# Nanobody substitutions against an EthD domain-containing protein

The surface this nanobody covers is made of two helical stretches and their adjoining loops, where alanines, tryptophans and a proline lie among charged side chains. It belongs to an EthD domain-containing protein from Pseudomonadota.

Target sequence: MPAAIFVVRATVPDPAQRDAFDRWYRDVHLPDAIKSFGARKAWRVWSLTDPAVHQAMYQFDDTAAMERAVDGEEMKRLIADFNRDWPEVTRTRESFALAQIVGE

Starting nanobody: QWQLVESGGGLVQAGGSLRLSCTASGFTLSDYMNAWYRQTAGNEREWVAFIIRGDLAFYAKSVKGRFTISRDNAKNTVYLQMNSLKPEDTAVYYCATTKAGEDNSGAKRYWGQGTPVTVSS

Computed backbone of the complex, before any changes:
């Protein structure tokens, strides 16, 4: 079965909050999420074309593992924590099947 | 119904300290993100600090190391301890709480009335 990637795209509209969001994601949220999802790896990026846009990506061994995490209770808790801590940050989510990696 | 009331502002000499308080009524403060902002004449309000679950605090670069945000949940109050004050810290300080909407698209922000702080050189 193919590996799966869950993507969360966040928009941080207040430029003054982006450093705090970056540190919180690094120190609190990404470590919590990778453990809570049981994901194989996680990484995050800031957009080079829209400085408000941040994405986090979580890789799972297969689509079934991703669906259990995303539809599970830990996902609900992570969403609630995010909404409480970052009430002005909006998000979109998308799930992908990993088709190909070339290189290192 | 939701109210935030700041207090503790005043006149202080540079290098001095001041503690601001913000007491909430109509809701439980610790259920939400709590923040301090400040505003000088003719400018937009600028973020100073905020506190989230687990008493994790975040600060604007200009105040980090000098200001501390904290909460007393029993008193439904958030504080801003301001040390090593500089003339550029002169502003009206506002307490804010934001009620998140679904996916944060409908968030509503609540403000206190503000408490003026003047730092003389």
């Amino acid at each position: 079965m193919p590996a799966a990637i869950f993507v969360v795209r966040a928009t941080v509209p207040d430029p003054a909050q982006r450093d705090a969001f970056d540190r919180w994601y690094r120190d609190v949220h990404l470590p919590d999420a990778i453990k809570s999802f049981g994901a194989r790896k996680a990484w995050r990026v800031w957009s080079l074309t829209d400085p408000a846009v941040h994405q986090a990506m979580y890789q799972f061994d297969d689509t079934a593992a991703m669906e259990r995490a995303v539809d599970g209770e830990e996902m609900k808790r992570l969403i609630a924590d995010f909404n409480r801590d970052w009430p002005e940050v909006t998000r979109t989510r998308e799930s992908f099947a990993l088709a190909q990696i070339v290189g290192e | 119904q939701w109210q935030l009331v700041e207090s503790g502002g005043g006149l202080v000499q540079a290098g001095g300290s001041l503690r601001l308080s913000c007491t909430a009524s109509g809701f439980t403060l610790s259920d939400y993100m709590n923040a301090w902002y400040r505003q000088t004449a003719g400018n937009e309000r600028e973020w100073v600090a905020f506190i989230i679950r687990g008493d994790l605090a975040f600060y604007a670069k200009s105040v980090k190391g000098r200001f501390t945000i904290s909460r007393d949940n029993a008193k439904n109050t958030v504080y801003l301890q301001m040390n090593s004050l500089k003339p550029e810290d002169t502003a009206v300080y506002y307490c804010a709480t934001t009620k998140a909407g679904e996916d944060n698209s409908g968030a509503k922000r609540y403000w206190g009335q503000g408490t003026p702080v003047t730092v003389s050189s």

All structures and effects on binding here are computed predictions, presumably reasonable but not measured. Numbering is sequential along each chain, with no antibody scheme. Target residues are labelled as such, and all others are the binder's. Each candidate is built on and compared with the reference, the best design so far.

## M33L/I52F

M33 in CDR1 rests against target D85 and P87, and I52 in CDR2 also meets target D85. Introduced into this binder, M33L/I52F is a predicted setback for binding. The candidate cannot be placed reliably, so contacts do not tell us which substitution is responsible.

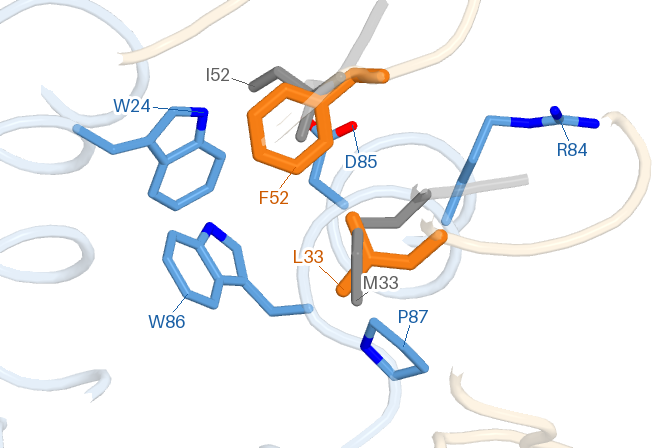
M33L/I52F near target W24 and R84 to P87, with old side chains gray, new ones orange and target residues blue. In every panel, a dashed line is a polar contact in that particular model; the text counts only contacts that most of the models share.

## N104G

N104 in CDR3 lies against target N83, P87 and V89 and hydrogen-bonds to the backbone of target W86 and V89. The N104G change is predicted to help binding, and it enters the reference. Glycine only grazes the target, but neighbouring D103 now lies against target R91 and makes a backbone hydrogen bond with it. Losing the side chain may let the loop settle differently.

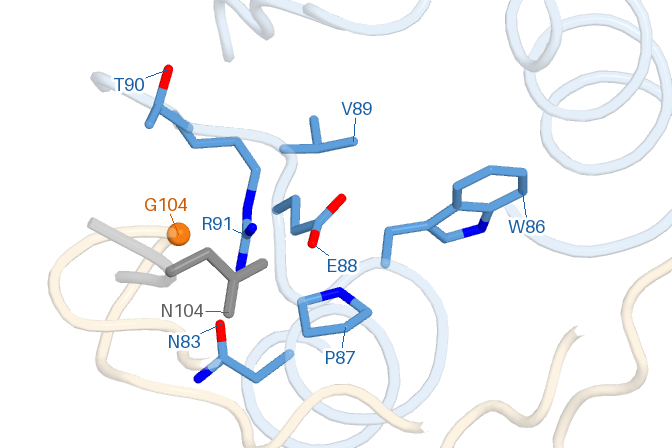
N104G beside target N83 and W86 to R91.

## T98I

T98 in CDR3 sits against target P87 and E88. T98I is expected to leave the complex about as stable as before, and is not kept. Isoleucine covers the same residues. Elsewhere, W47 gains contact with target Q17 while K61 loses a salt bridge to target D19, perhaps an even trade.

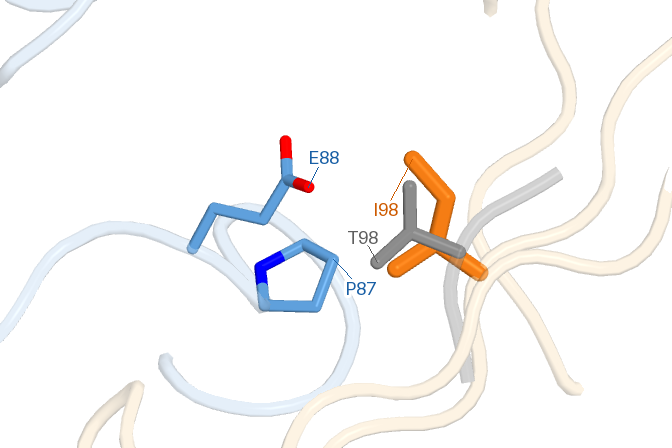
T98I with target P87 and E88.

## F50I

F50 in CDR2 contacts target A20 and W86. The F50I variant brings no predicted gain or loss, so phenylalanine stays. Isoleucine still reaches target W86 but not target A20, suggesting that a smaller hydrophobic group can serve here.

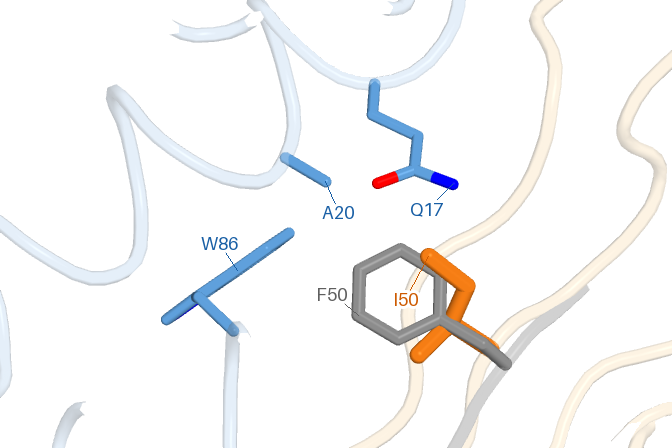
F50I with target Q17, A20 and W86.

## Y32I/R53I/E102A

R53 forms a salt bridge with target D81 and a backbone hydrogen bond with target D85. Y32 brushes target R84, and E102 skims target I79 and N83. Together, these substitutions are a setback for modelled binding. No dependable pose emerges, and although losing the salt bridge is a plausible cost, the three effects cannot be separated.

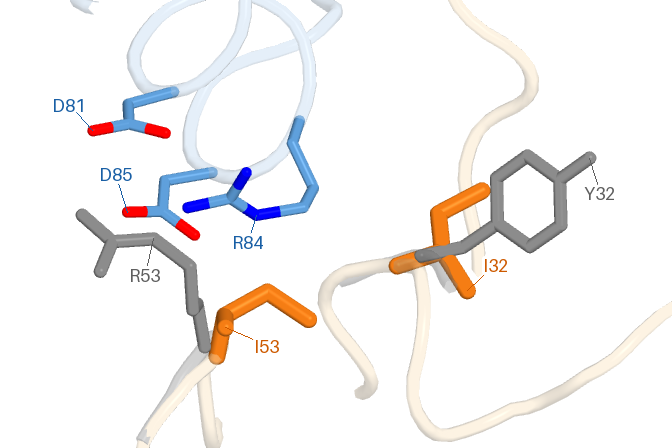
R53I and Y32I near target D81, R84 and D85.

## D31K/T98I

D31 in CDR1 just reaches target R84, while T98 lies on target P87 and E88. The D31K/T98I change hurts predicted binding. Both new side chains keep the old partners. Since T98I alone is neutral, suspicion falls on D31K, which swaps a negative charge for a positive one near a target arginine.

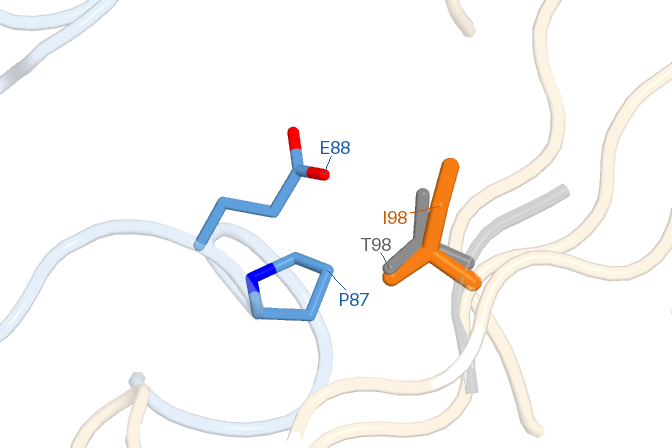
T98I beside target P87 and E88.

## G54R/G104N

G54 in CDR2 has no persistent target contact, and G104 lightly touches target N83 and P87 to R91. G54R/G104N is expected to weaken the complex. The resulting pose is uncertain, but undoing the favourable N104G is a likely contributor.

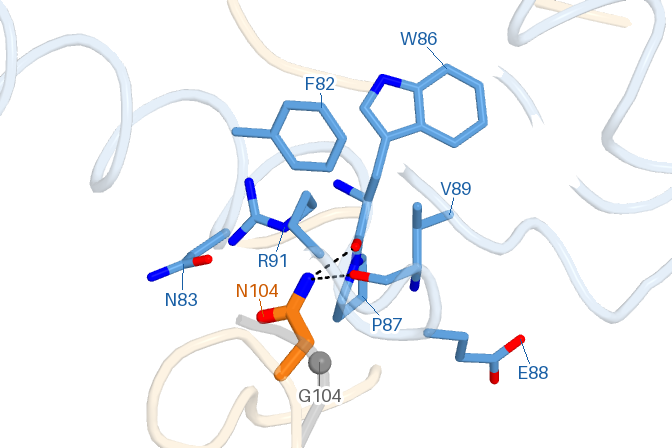
G104N near target F82, N83, W86 to V89 and R91.

## D31K/M33K/T98I

In the reference, D31 grazes target R84, M33 rests on target P87, and T98 meets target P87 and E88. The D31K/M33K/T98I variant is a keeper, predicted to bind far better, and all three substitutions carry forward.

K33 lies along target D85, P87 and E88, hydrogen-bonding to the backbone of target D85 and forming a salt bridge with target E88. Only M33K distinguishes this candidate from the unfavourable D31K/T98I, so it earns the credit in this background. Lysine probably suits the site because its methylenes cover the proline, as methionine did, while its amine adds polar bonds.

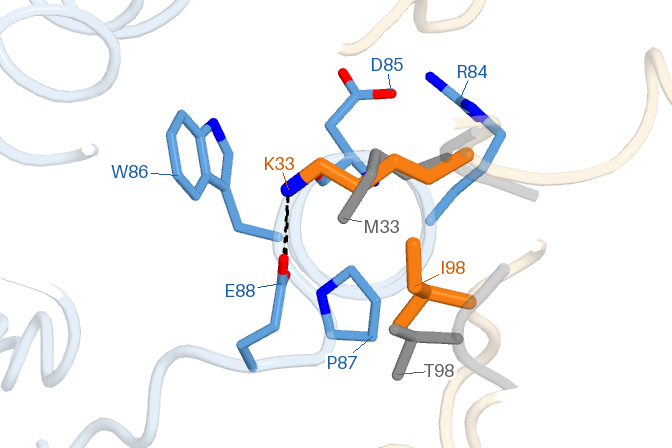
M33K and T98I against target R84 to E88.

## K31D/K33M/G54R

K31 brushes target R84, K33 bonds to target D85 and E88, and G54 has no regular partner. Introduced into this binder, K31D/K33M/G54R is a large predicted setback. M33 touches target P87 and makes a backbone hydrogen bond with target R84, while D31 and R54 add no contacts. The missing salt bridge to target E88 is the likeliest cause.

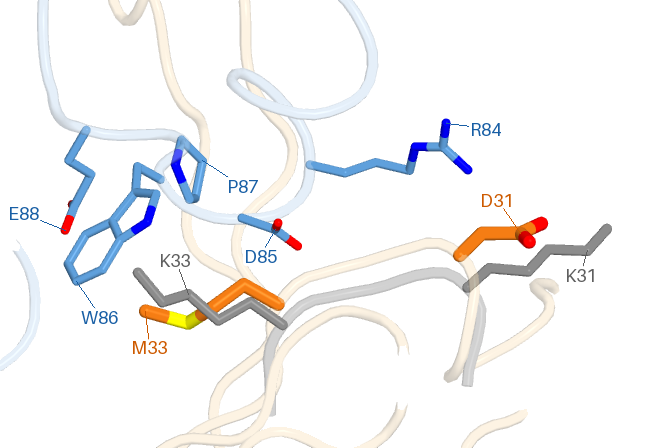
K33M and K31D with target R84 to E88.

## K33R/I98H/A100D

K33 and I98 both cover target P87 and E88, and A100 in CDR3 skims target N83 and P87. The K33R/I98H/A100D change badly hurts computed binding. Yet R33 keeps the hydrogen bond and salt bridge, H98 keeps its partners, and D100 settles against target N83 and R84. The contacts do not readily explain so large a loss, though crowding or partial burial of polar groups may contribute.

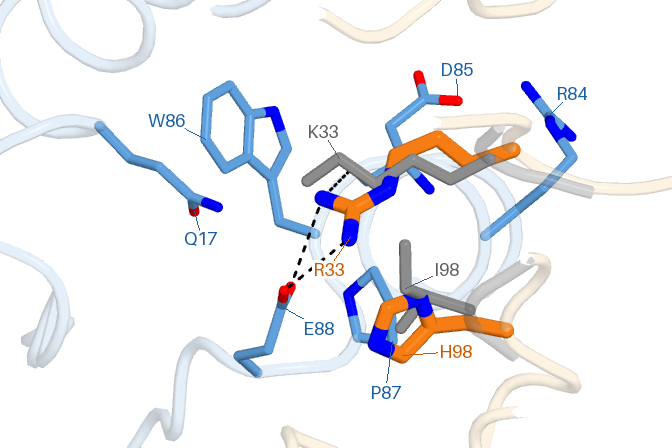
K33R and I98H with target Q17 and R84 to E88.

## K31D/K33M/L56I

K31 and L56 make glancing contact with target R84 and V28 respectively, while K33 pairs with target E88. K31D/K33M/L56I is expected to weaken the complex greatly. The glancing contacts persist, but M33 holds only target P87, and both I98 and A107 lose target E88. Again, removal of K33 looks responsible.

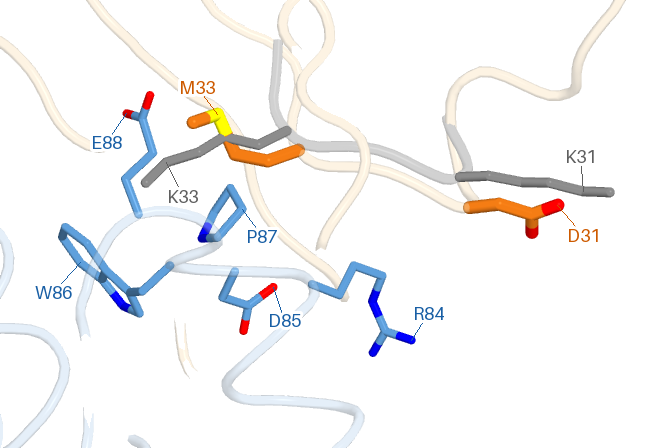
K33M and K31D beside target R84 to E88.

## S30T/K108E

Neither S30 in CDR1 nor K108 in CDR3 touches the target consistently. The S30T/K108E variant is predicted to bind better and becomes the reference. The new residues make no steady contact either, so the interface offers no explanation, and neither can be credited alone.

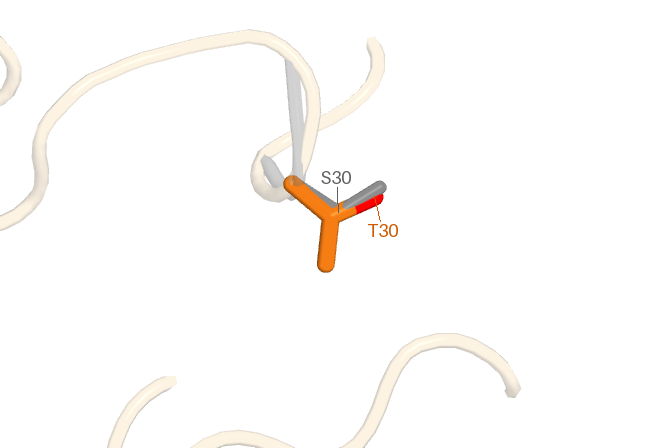
S30T, with no target residue close enough to draw.

## K33V/K99F/A107L

K33 bonds to target D85 and E88, K99 grazes target P87, and A107 lies against target P87 and E88. In this binder, K33V/K99F/A107L is a major setback for predicted binding. There is no trustworthy pose to inspect. Valine cannot supply lysine's polar bonds, and the bulkier CDR3 residues may also crowd the target loop.

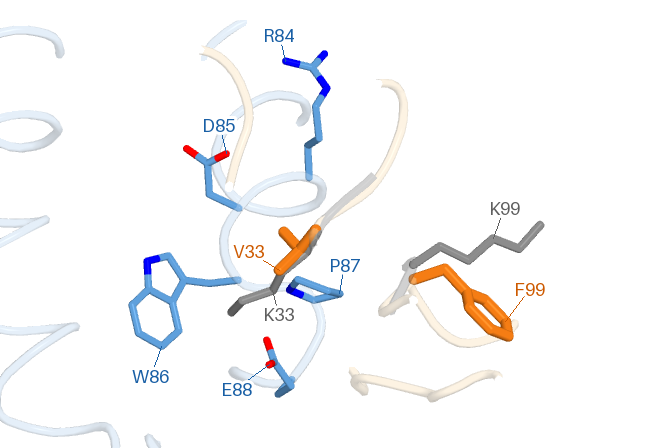
K33V and K99F laid onto the reference pose, with target R84 to E88.

## K33H/R53Y

K33 forms its salt bridge with target E88, and R53 now pairs with target D81 and D85. The K33H/R53Y change is predicted to hurt binding. H33 keeps target P87 and the hydrogen bond to the target D85 backbone, while Y53 touches only target R84. Lost charge pairing probably outweighs the contacts D103 gains with target N83 and R91.

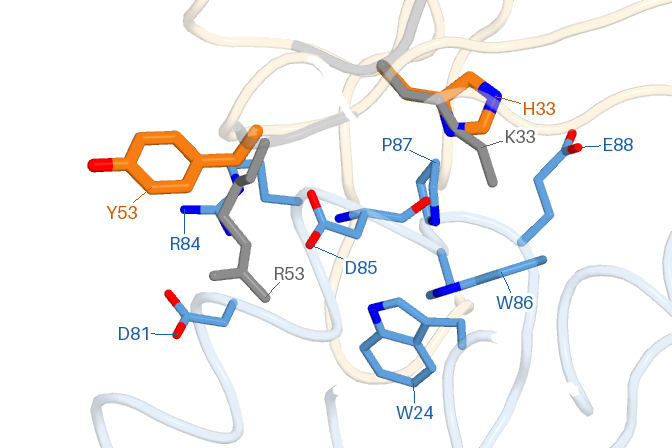
K33H/R53Y with target W24, D81 and R84 to E88.

## I52F

I52 rests against target D85. On its own, I52F is expected to weaken the complex sharply. The ring adds contact with target W86, but K33 loses its close fit to target P87 and E88, as does R53 to target D81. The extra bulk seems to displace more valuable neighbours, and may also have burdened M33L/I52F.

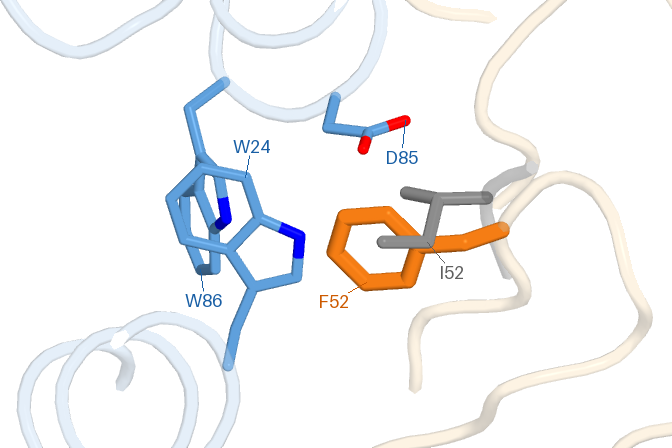
I52F with target W24, D85 and W86.

## K33R/K99R

K33 spans target D85, P87 and E88, while K99 just reaches target P87. The K33R/K99R variant is dropped, with far worse predicted binding. R33 hydrogen-bonds to target Q17 and loses the bridge to target E88, and R99 makes no lasting contact. Both R33 candidates fare badly, with or without that bridge, suggesting that shape matters as well as charge, although neither isolates K33R.

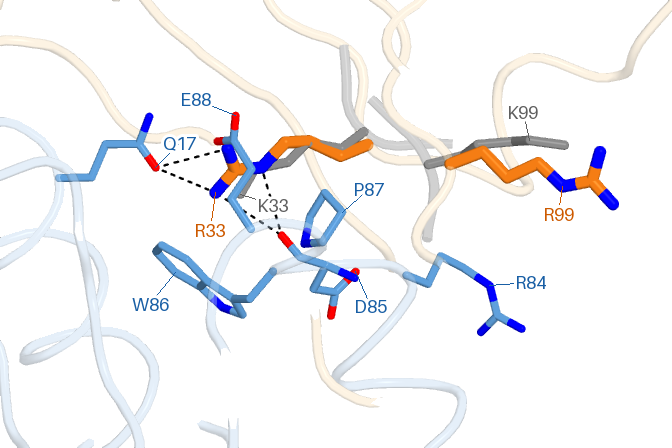
K33R/K99R with target Q17 and R84 to E88.

## G54R

G54 has no stable partner on the target. Introduced alone, G54R is a predicted improvement for binding and is kept. R54 finds no stable partner either, but R53 gains a backbone hydrogen bond to target D85 and no longer sits close to the like charge of target R84. The benefit therefore looks indirect, and the earlier G54R candidates probably suffered from their other substitutions.

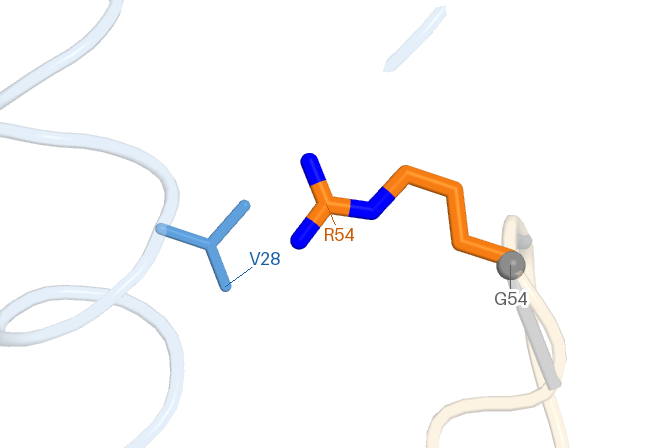
G54R with target V28.

## The design with S30T/D31K/M33K/G54R/T98I/N104G/K108E

This is the best design overall, with a confidently modelled interface and far better predicted binding than the start.

Final nanobody: QWQLVESGGGLVQAGGSLRLSCTASGFTLTKYKNAWYRQTAGNEREWVAFIIRRDLAFYAKSVKGRFTISRDNAKNTVYLQMNSLKPEDTAVYYCATIKAGEDGSGAERYWGQGTPVTVSS

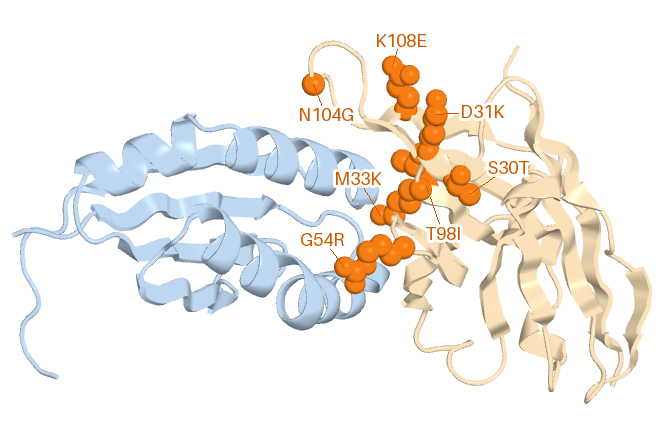
The whole final complex, with the target pale blue, the binder pale orange and side chains that differ from the start as orange spheres.

## What this target wants

The predictions favour a binder that grips target D81 to E88, pairing with its acids and covering its proline. Lysine at binder position 33 is the clearest preference, reaching both the backbone of target D85 and the carboxylate of target E88. Arginine at 53 pairs with target D81 and D85, while I98 and A107 cover target P87 and E88. W47, F50 and F58 lay hydrophobic surface over target A16 to W24 and W86, with isoleucine tolerated at 50.

The predictions also favour glycine at 104, arginine at 54 and the T30/E108 pair, apparently for indirect reasons. They argue against replacing K33, even with another basic residue, against combinations that remove R53, and against phenylalanine at 52, where a new contact comes at the expense of its neighbours' fit.